# Fitting a helical minibinder to a streptococcal DUF5082 protein

A phenylalanine on one of the target's helices lies amid a long strip of aromatic and aliphatic side chains, and both helices of our 63-residue minibinder reach for it. The target is a DUF5082 domain-containing protein from Streptococcus, possibly just one domain of it.

Target sequence: MSSDAALRSQYNSIKAKRDRYKKVVQGIENNNLNYKRSTSEMDEYINYIDDITQKIDSKSGYFYIENASSKLKTNRNILQEYVDFVQNSNSSFMDLYNELNTQIASLQSQMDEIRTEYNKDKKGFDRLGIDENWAEVFGGFF

Starting binder: MSSFKKLEKLRKDLISRLLDSDDDDDDDDELLNAMEAWFKIVKEVEEKLEKKYKKKFGDDDDD

Predicted structure:
Amino acid sequence: MSSDAALRSQYNSIKAKRDRYKKVVQGIENNNLNYKRSTSEMDEYINYIDDITQKIDSKSGYFYIENASSKLKTNRNILQEYVDFVQNSNSSFMDLYNELNTQIASLQSQMDEIRTEYNKDKKGFDRLGIDENWAEVFGGFF
Amino acid sequence: MSSFKKLEKLRKDLISRLLDSDDDDDDDDELLNAMEAWFKIVKEVEEKLEKKYKKKFGDDDDD
């Protein structure tokens, strides 16, 4: 039998890691970063500007209109920066959110296995994980 | 541009520290506070850019 001290140490280390990941997941949720933010209206405006500036640029001899095309392109680039930022942010936070939730489930499973092994010959408050599983500590199977 | 690059570097650093650290628990609060600050900065940048977009492109249609 692994020593009770070794099992308790393993459980506490895994729990600390799980709790840290849970705090990050909560931070993502609290800041609404686990939801896709749509850029579809901005993409439509960008496409509209690109269509207009392509038509302007295809006509020679219209210097005043070419100045307007350049200003439209400058404004469109600002909008494209926002679209790029939001799309990259969406991808990054969705990937992190999903990965952390998967790892939290894996860490919880490891904690459950260690707790079950430790608690095989324990009763009441001698049991590991009391703050996590009151029913197991006090309820028994009946 | 330079702000976006700084945020990307911060994102990579914080995620690497979170997932790859061997963890002493000693650094836990500092890392978590840094990640919370990162989340808030991202939200502020998105809100700022959305306001700029609406200011530049949203008022000509007169809804």
């Amino acid at each position: 039998m692994s020593s009770d001290a070794a099992l308790r140490s393993q459980y506490n280390s895994i729990k600390a890691k799980r709790d840290r990941y849970k705090k990050v997941v909560q931070g993502i949720e609290n800041n609404n970063l686990n939801y896709k933010r749509s850029t579809s209206e901005m993409d439509e405006y960008i496409n509209y500007i690109d269509d207009i500036t392509q038509k302007i640029d295809s006509k020679s001899g219209y210097f005043y209109i070419e100045n307007a095309s350049s200003k439209l392109k400058t404004n469109r680039n600002i909008l494209q920066e926002y679209v790029d930022f939001v799309q990259n942010s969406n991808s990054s936070f969705m990937d992190l959110y999903n990965e952390l939730n998967t790892q939290i489930a894996s860490l919880q499973s490891q904690m459950d296995e260690i707790r079950t092994e430790y608690n095989k010959d324990k009763k009441g408050f001698d049991r590991l994980g009391i703050d996590e599983n009151w029913a197991e500590v006090f309820g028994g199977f009946f | 541009m330079s702000s976006f690059k700084k945020l990307e570097k911060l994102r990579k650093d914080l995620i690497s520290r979170l997932l790859d650290s061997d963890d002493d628990d000693d650094d836990d609060d500092e890392l978590l506070n840094a990640m919370e600050a990162w989340f808030k900065i991202v939200k502020e940048v998105e809100e700022k850019l959305e306001k700029k977009y609406k200011k530049k492109f949203g008022d000509d249609d007169d809804d």

That residue is the target's Phe85, with Tyr82 and Phe93 on either side. Substitutions always refer to the binder, and each step is compared with the best design so far. All structures and binding effects here are computed, and only experiments could confirm them.

## Step 1: Ile15Val

Carrying Ile15Val, the binder is predicted to bind better. This first-helix residue rests against target Leu96 before and after losing a methyl group, while binder Lys43 slips off target Asn31. The contacts don't explain the gain, but Val15 is carried forward.

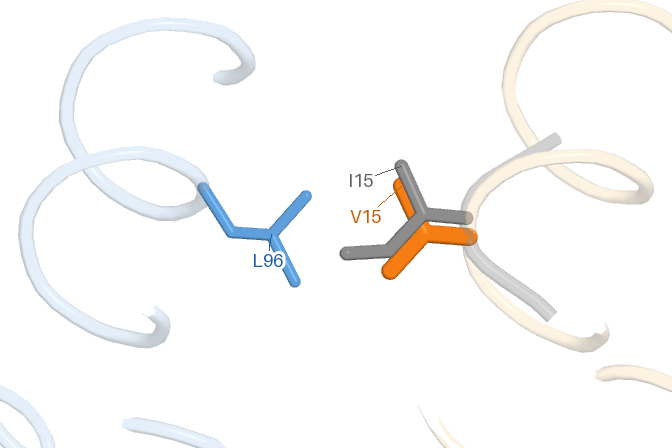
Ile15Val beside target Leu96, with the old side chain in gray, the new one in orange and target residues in blue. The close-ups each come from a single predicted structure, whose polar contacts are dashed; the description keeps to bonds found in a majority of the models.

## Step 2: Phe4Tyr and Arg11His

Checked in silico, Phe4Tyr with Arg11His looks like a major downgrade, leaving no reliable placement for the binder. Phe4 had covered target Glu81 and Phe85, and Arg11 had hydrogen-bonded to target Ser92. The added hydroxyl may fit poorly, or histidine may fall short of the serine. We keep neither.

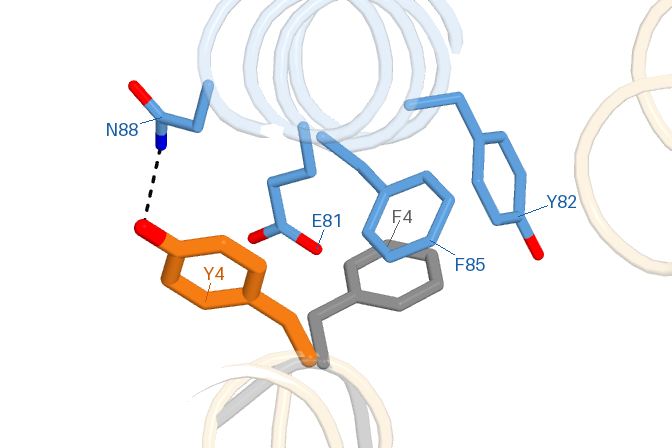
Phe4Tyr near target Glu81, Tyr82, Phe85 and Asn88.

## Step 3: Val45Ile and Leu49Phe

If we introduce Val45Ile and Leu49Phe, we see steady predicted binding. On the second helix, residue 45 trades target Phe85 for Tyr82, and residue 49 keeps Tyr82 while adding Ile78. Binder Glu46 loses target Phe85 and Ser89. The extra bulk seems merely to redistribute the packing, so the pair is dropped.

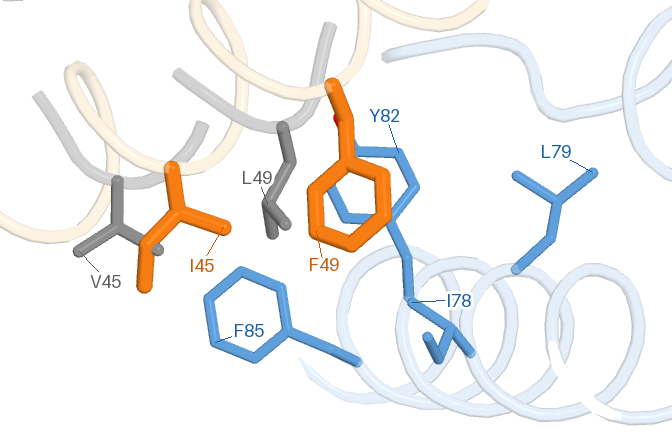
Val45Ile and Leu49Phe among target Ile78, Leu79, Tyr82 and Phe85.

## Step 4: Leu19Arg and Phe57Tyr

As I read the model, Leu19Arg with Phe57Tyr is a heavy loss for binding, with no dependable complex. Leu19 had leaned on target Tyr21, and Phe57 on target Tyr45 and Leu79. Both substitutions bring polar groups to hydrophobic contacts, so either could be responsible.

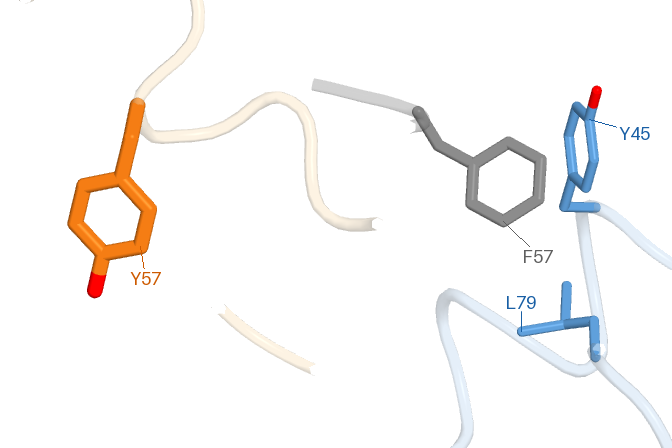
Phe57Tyr overlaid on the earlier pose, with target Tyr45 and Leu79.

## Step 5: Arg11Ile and Phe57Thr

With Arg11Ile and Phe57Thr, the binder is expected to bind far worse, and its position becomes uncertain. Isoleucine cannot make arginine's hydrogen bond to target Ser92, and threonine has much less surface to offer target Tyr45 and Leu79. Their effects cannot be separated.

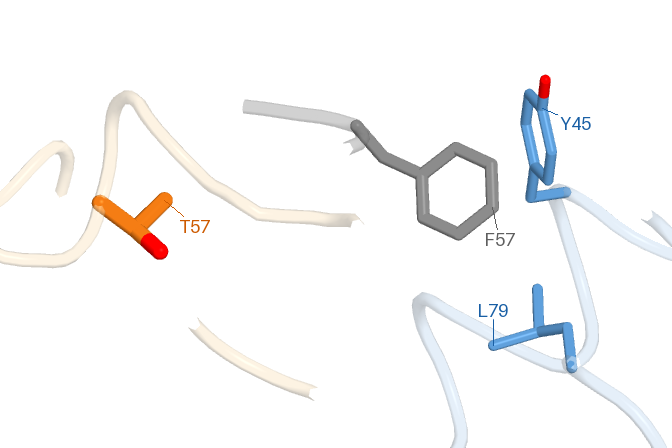
Phe57Thr overlaid on the earlier pose, with target Tyr45 and Leu79.

## Step 6: Val42Tyr

Modelled alone, Val42Tyr looks like a severe downgrade. Val42 sits mid-interface against target Phe85 and Phe93, and the tyrosine variant finds no convincing pose. A much larger side chain might disturb the seating in this particular design, though there are no trustworthy new contacts to check. Valine stays.

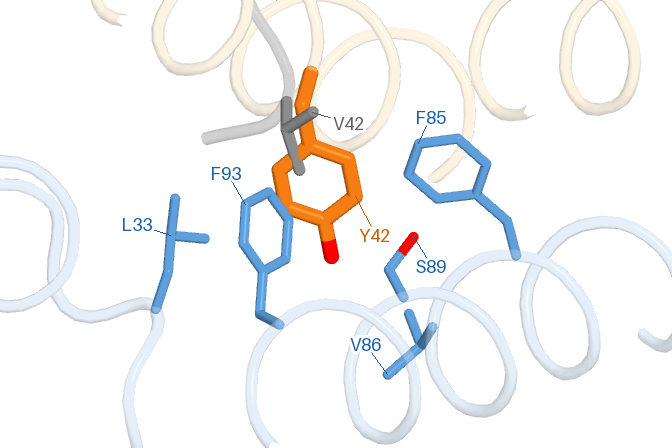
Val42Tyr among target Leu33, Phe85, Val86, Ser89 and Phe93.

## Step 7: Leu32Gln and Phe39Leu

Introduce Leu32Gln and Phe39Leu, and the prediction is much looser binding with no settled arrangement. Leu32 had lain along target Arg20 and Lys23. Phe39 had filled a broad hollow formed by target Val24, Gly27, Ile28, Asn31, Leu33 and Phe93. I suspect leucine underfills it, but the polar glutamine could also contribute.

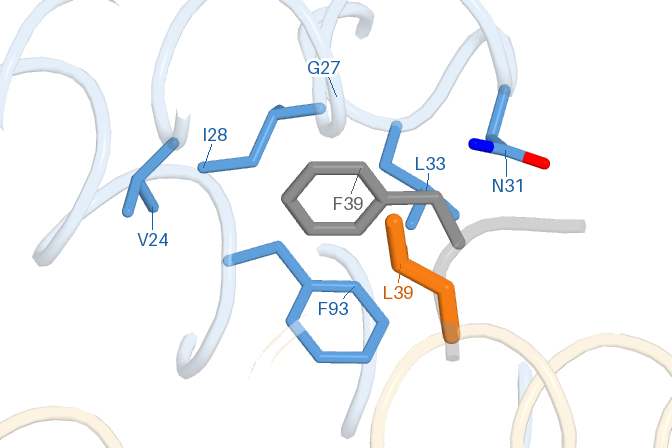
Phe39Leu with target Val24, Gly27, Ile28, Asn31, Leu33 and Phe93.

## Step 8: Glu46Ala

The way I see it, Glu46Ala is a non-event for predicted binding. Glutamate had a salt bridge to target Arg37, a hydrogen bond to Ser89 and packing against Phe85 and Val86. Alanine only touches Arg37. Those polar bonds may scarcely repay the cost of shedding water, or new contacts from binder Phe4 and Lys43 may compensate. Glu46 remains.

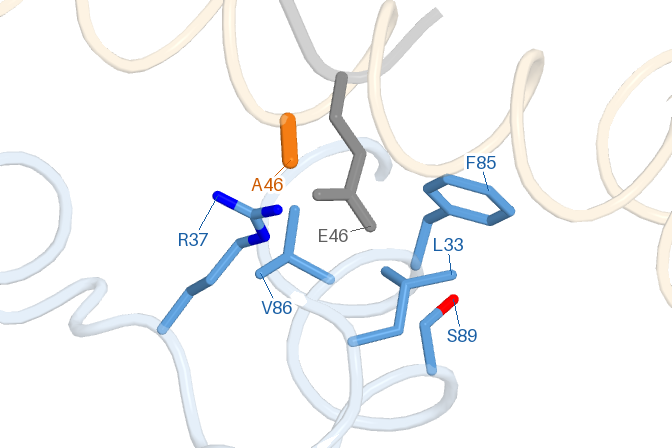
Glu46Ala near target Leu33, Arg37, Phe85, Val86 and Ser89.

## Step 9: Arg11Gln and Leu19Ile

Carrying Arg11Gln and Leu19Ile, the binder is predicted to bind worse. Glutamine preserves the hydrogen bond to target Ser92 but loses the packing there, and isoleucine only grazes target Tyr21, which leucine had covered. Thinner packing at either position could account for the decline.

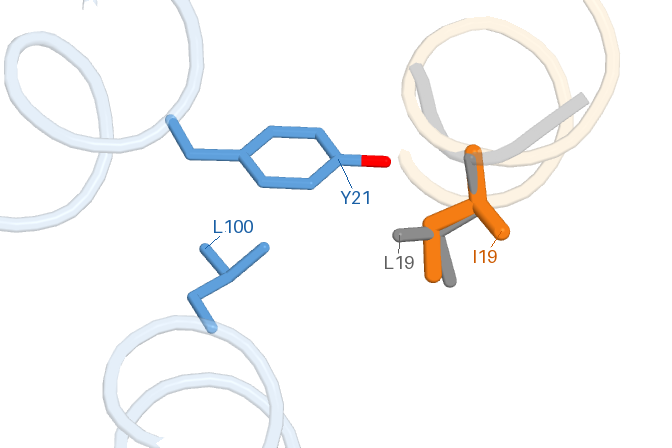
Leu19Ile beside target Tyr21 and Leu100.

## Step 10: Glu46Arg

Checked computationally, Glu46Arg looks like a wash. The salt bridge gives way to a like charge near target Arg37, but the arginine lies against target Leu33 and Arg37 and hydrogen-bonds to the Tyr35 backbone. Binder Glu50 takes over the salt bridge, which may cushion the reversal. We stay with Glu46.

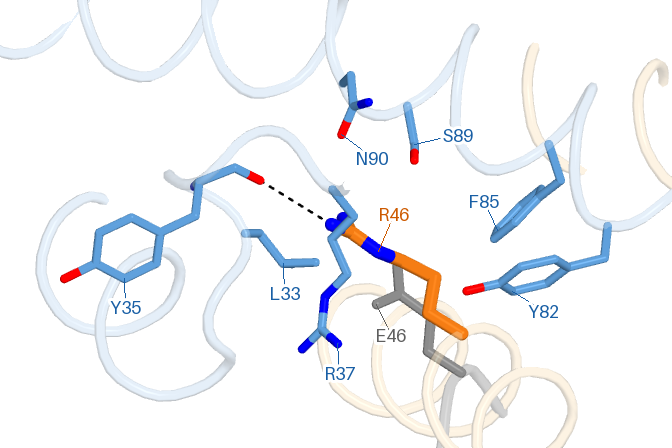
Glu46Arg with surrounding target residues including Leu33, Tyr35 and Arg37.

## Step 11: Leu19Tyr and Leu49Lys

If we introduce Leu19Tyr and Leu49Lys, the model gives tighter binding. Tyr19 keeps target Tyr21 and extends to Leu100, while Lys49 rests on target Tyr82 as leucine did. Hydrogen bonds from binder Arg11 and Lys56 disappear. The ring's wider reach is a plausible cause, though this step doesn't isolate it. Both are carried forward.

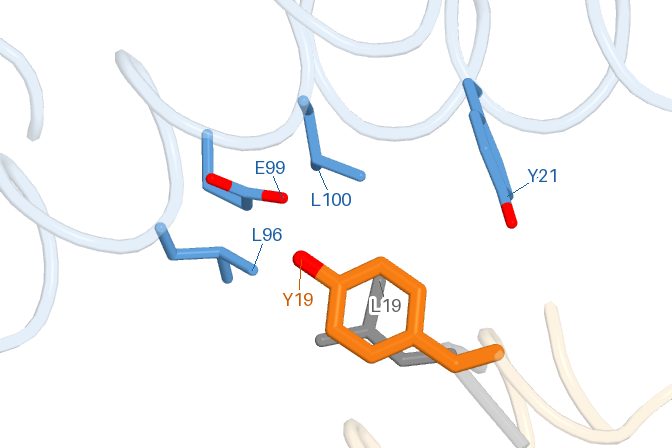
Leu19Tyr among target Tyr21, Leu96, Glu99 and Leu100.

## Step 12: Glu36Arg

To my eye, Glu36Arg is a large loss for predicted binding, as the binder no longer docks reliably. Glu36 had hydrogen-bonded to target Asn31. A longer, positive side chain may not suit that spot, although one hydrogen bond hardly explains so large an effect.

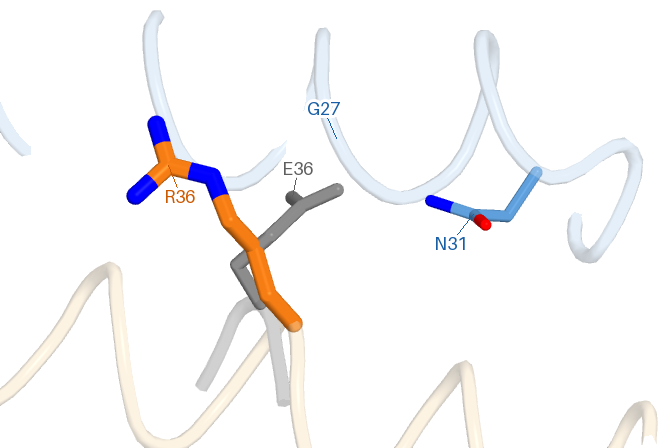
Glu36Arg overlaid on the earlier pose, with target Gly27 and Asn31.

## Step 13: Phe4Lys and Tyr53Met

With Phe4Lys and Tyr53Met, the binder is expected to bind worse. Lys4 makes no lasting contact where phenylalanine had covered target Glu81 and Phe85. Met53 keeps target Leu79 but exchanges Met42 for Tyr82, and binder Val15 leaves target Leu96. Losing the ring at position 4 seems the likelier cost, but the pairing leaves that open.

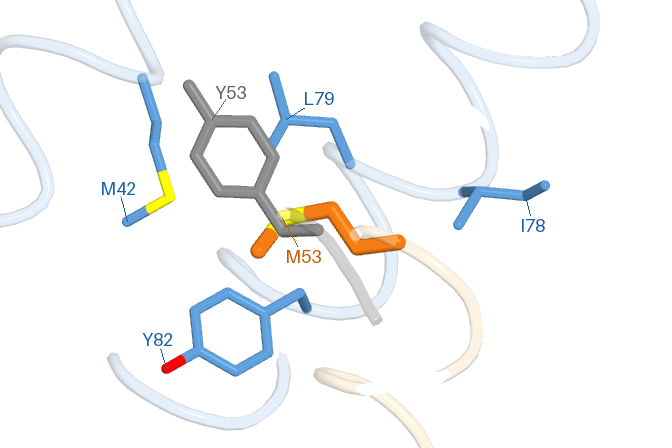
Tyr53Met among target Met42, Ile78, Leu79 and Tyr82.

## Step 14: Val42Tyr and Lys49Leu

In silico, Val42Tyr with Lys49Leu looks like an upgrade, and both are kept. Where valine touched only target Phe93, Tyr42 also reaches Leu33, Phe85 and Ser89 and hydrogen-bonds to Arg37. The restored Leu49 adds target Glu81 and Phe85 to Tyr82, and binder Tyr19 gains a hydrogen bond to target Glu99.

This design differs from the step 6 variant only by Leu19Tyr. Tyrosine evidently can fit at position 42, perhaps once Tyr19 steadies the binder farther along the site.

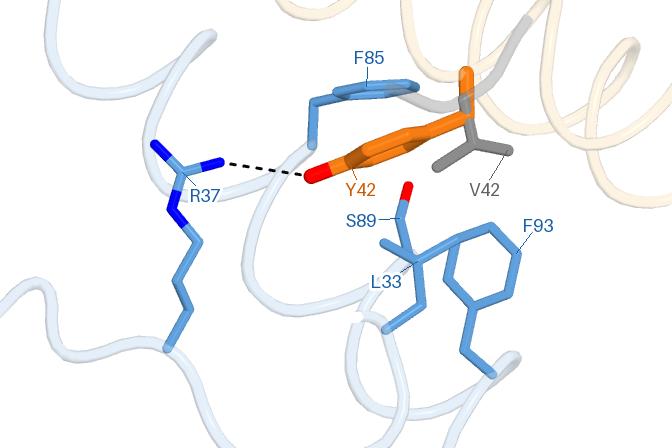
Val42Tyr with target Leu33, Arg37, Phe85, Ser89 and Phe93.

## Step 15: Leu7Tyr and Tyr53Trp

Add Leu7Tyr and Tyr53Trp, and computed binding holds steady. Tyr7 keeps target Phe85 and gains a hydrogen bond to Ser89, while Trp53 meets the same Ile78, Leu79 and Tyr82 as before. Binder Phe4, Glu8 and Val15 each lose a contact, possibly cancelling any benefit. Neither substitution is adopted.

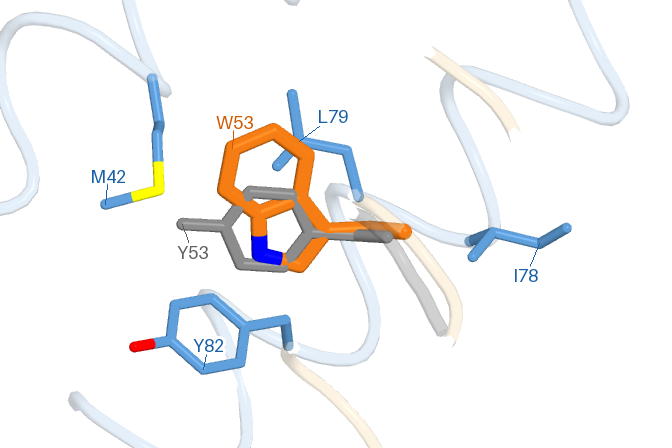
Tyr53Trp among target Met42, Ile78, Leu79 and Tyr82.

## Step 16: Glu8Asp and Glu46Lys

The way I read the prediction, Glu8Asp with Glu46Lys is a steep loss for binding, and the binder shifts on the target. The shorter Asp8 loses the hydrogen bond to target Ser92. Lys46 still touches target Tyr82 but gives up its hydrogen bond there and the Arg37 salt bridge. Since alanine and arginine were tolerated at 46 in an earlier design, I would not blame the salt bridge alone.

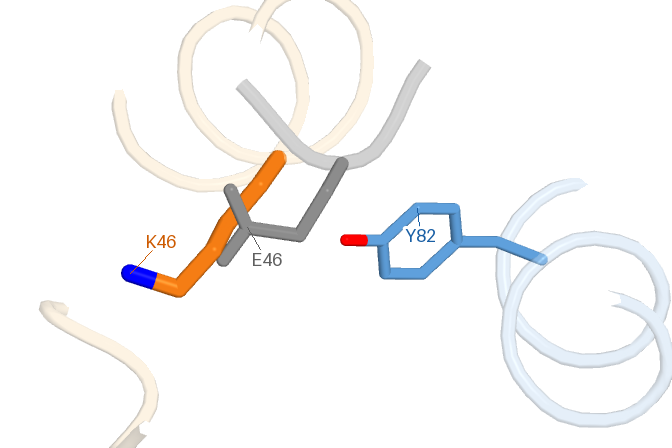
Glu46Lys beside target Tyr82, with the previous binder overlaid on the new pose.

## Step 17: Arg11Ser and Leu49Ile

Carrying Arg11Ser and Leu49Ile, the binder is predicted to bind far worse, without a credible pose. Arg11 had only brushed target Ser92, whereas Leu49 had spanned target Glu81, Tyr82 and Phe85. Isoleucine's branching may suit that helical position poorly, but every variant replacing Arg11 has lost ground, always with a second substitution present.

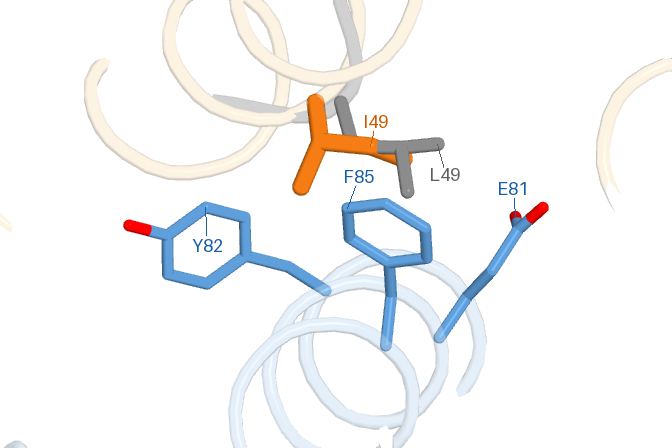
Leu49Ile overlaid on the earlier pose, with target Glu81, Tyr82 and Phe85.

## What this target wants from a binder

The overall best is the step 14 design, carrying Ile15Val, Leu19Tyr and Val42Tyr. It has a confidently modelled interface and is predicted to bind far better than the start.

Final binder: MSSFKKLEKLRKDLVSRLYDSDDDDDDDDELLNAMEAWFKIYKEVEEKLEKKYKKKFGDDDDD

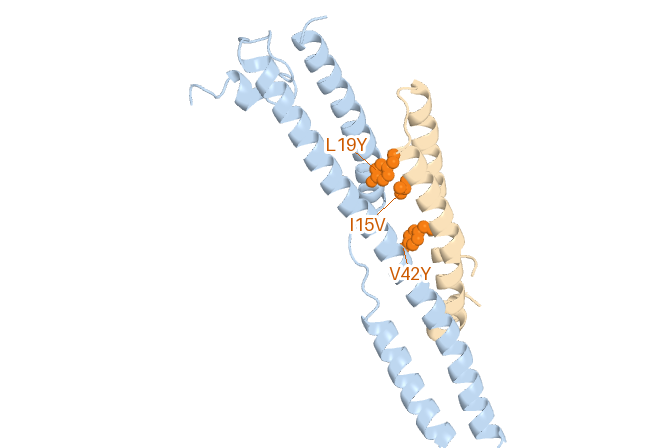
The final complex, with the target in pale blue, the binder in pale orange and the side chains that differ from the start as orange spheres.

The predictions favor continuous hydrophobic cover along the target's helices. Centrally, that means binder Phe39 in the hollow by target Gly27 and Ile28, Trp38 on target Phe93 and Leu96, and Leu49 across target Tyr82 and Phe85. At one end, binder Val15, Leu18 and Tyr19 cover target Leu96, Tyr21 and Leu100. At the other, binder Phe4 lies by target Asn88 and Ser89, while Tyr53 and Phe57 surround target Leu79.

Tyrosine is favored where its ring can pack and its hydroxyl finds a partner, as with binder Tyr19 at target Glu99 and Tyr42 at target Arg37. Tyr42 is favored only in the design that also has Tyr19.

Binder position 46 tolerates quite different side chains, and extra bulk at 7, 45, 49 and 53 brings no predicted gain. The models argue against arginine at 36 and, on paired evidence only, against shortening Glu8 or replacing Phe4, Arg11, Leu32, Phe39 or Phe57.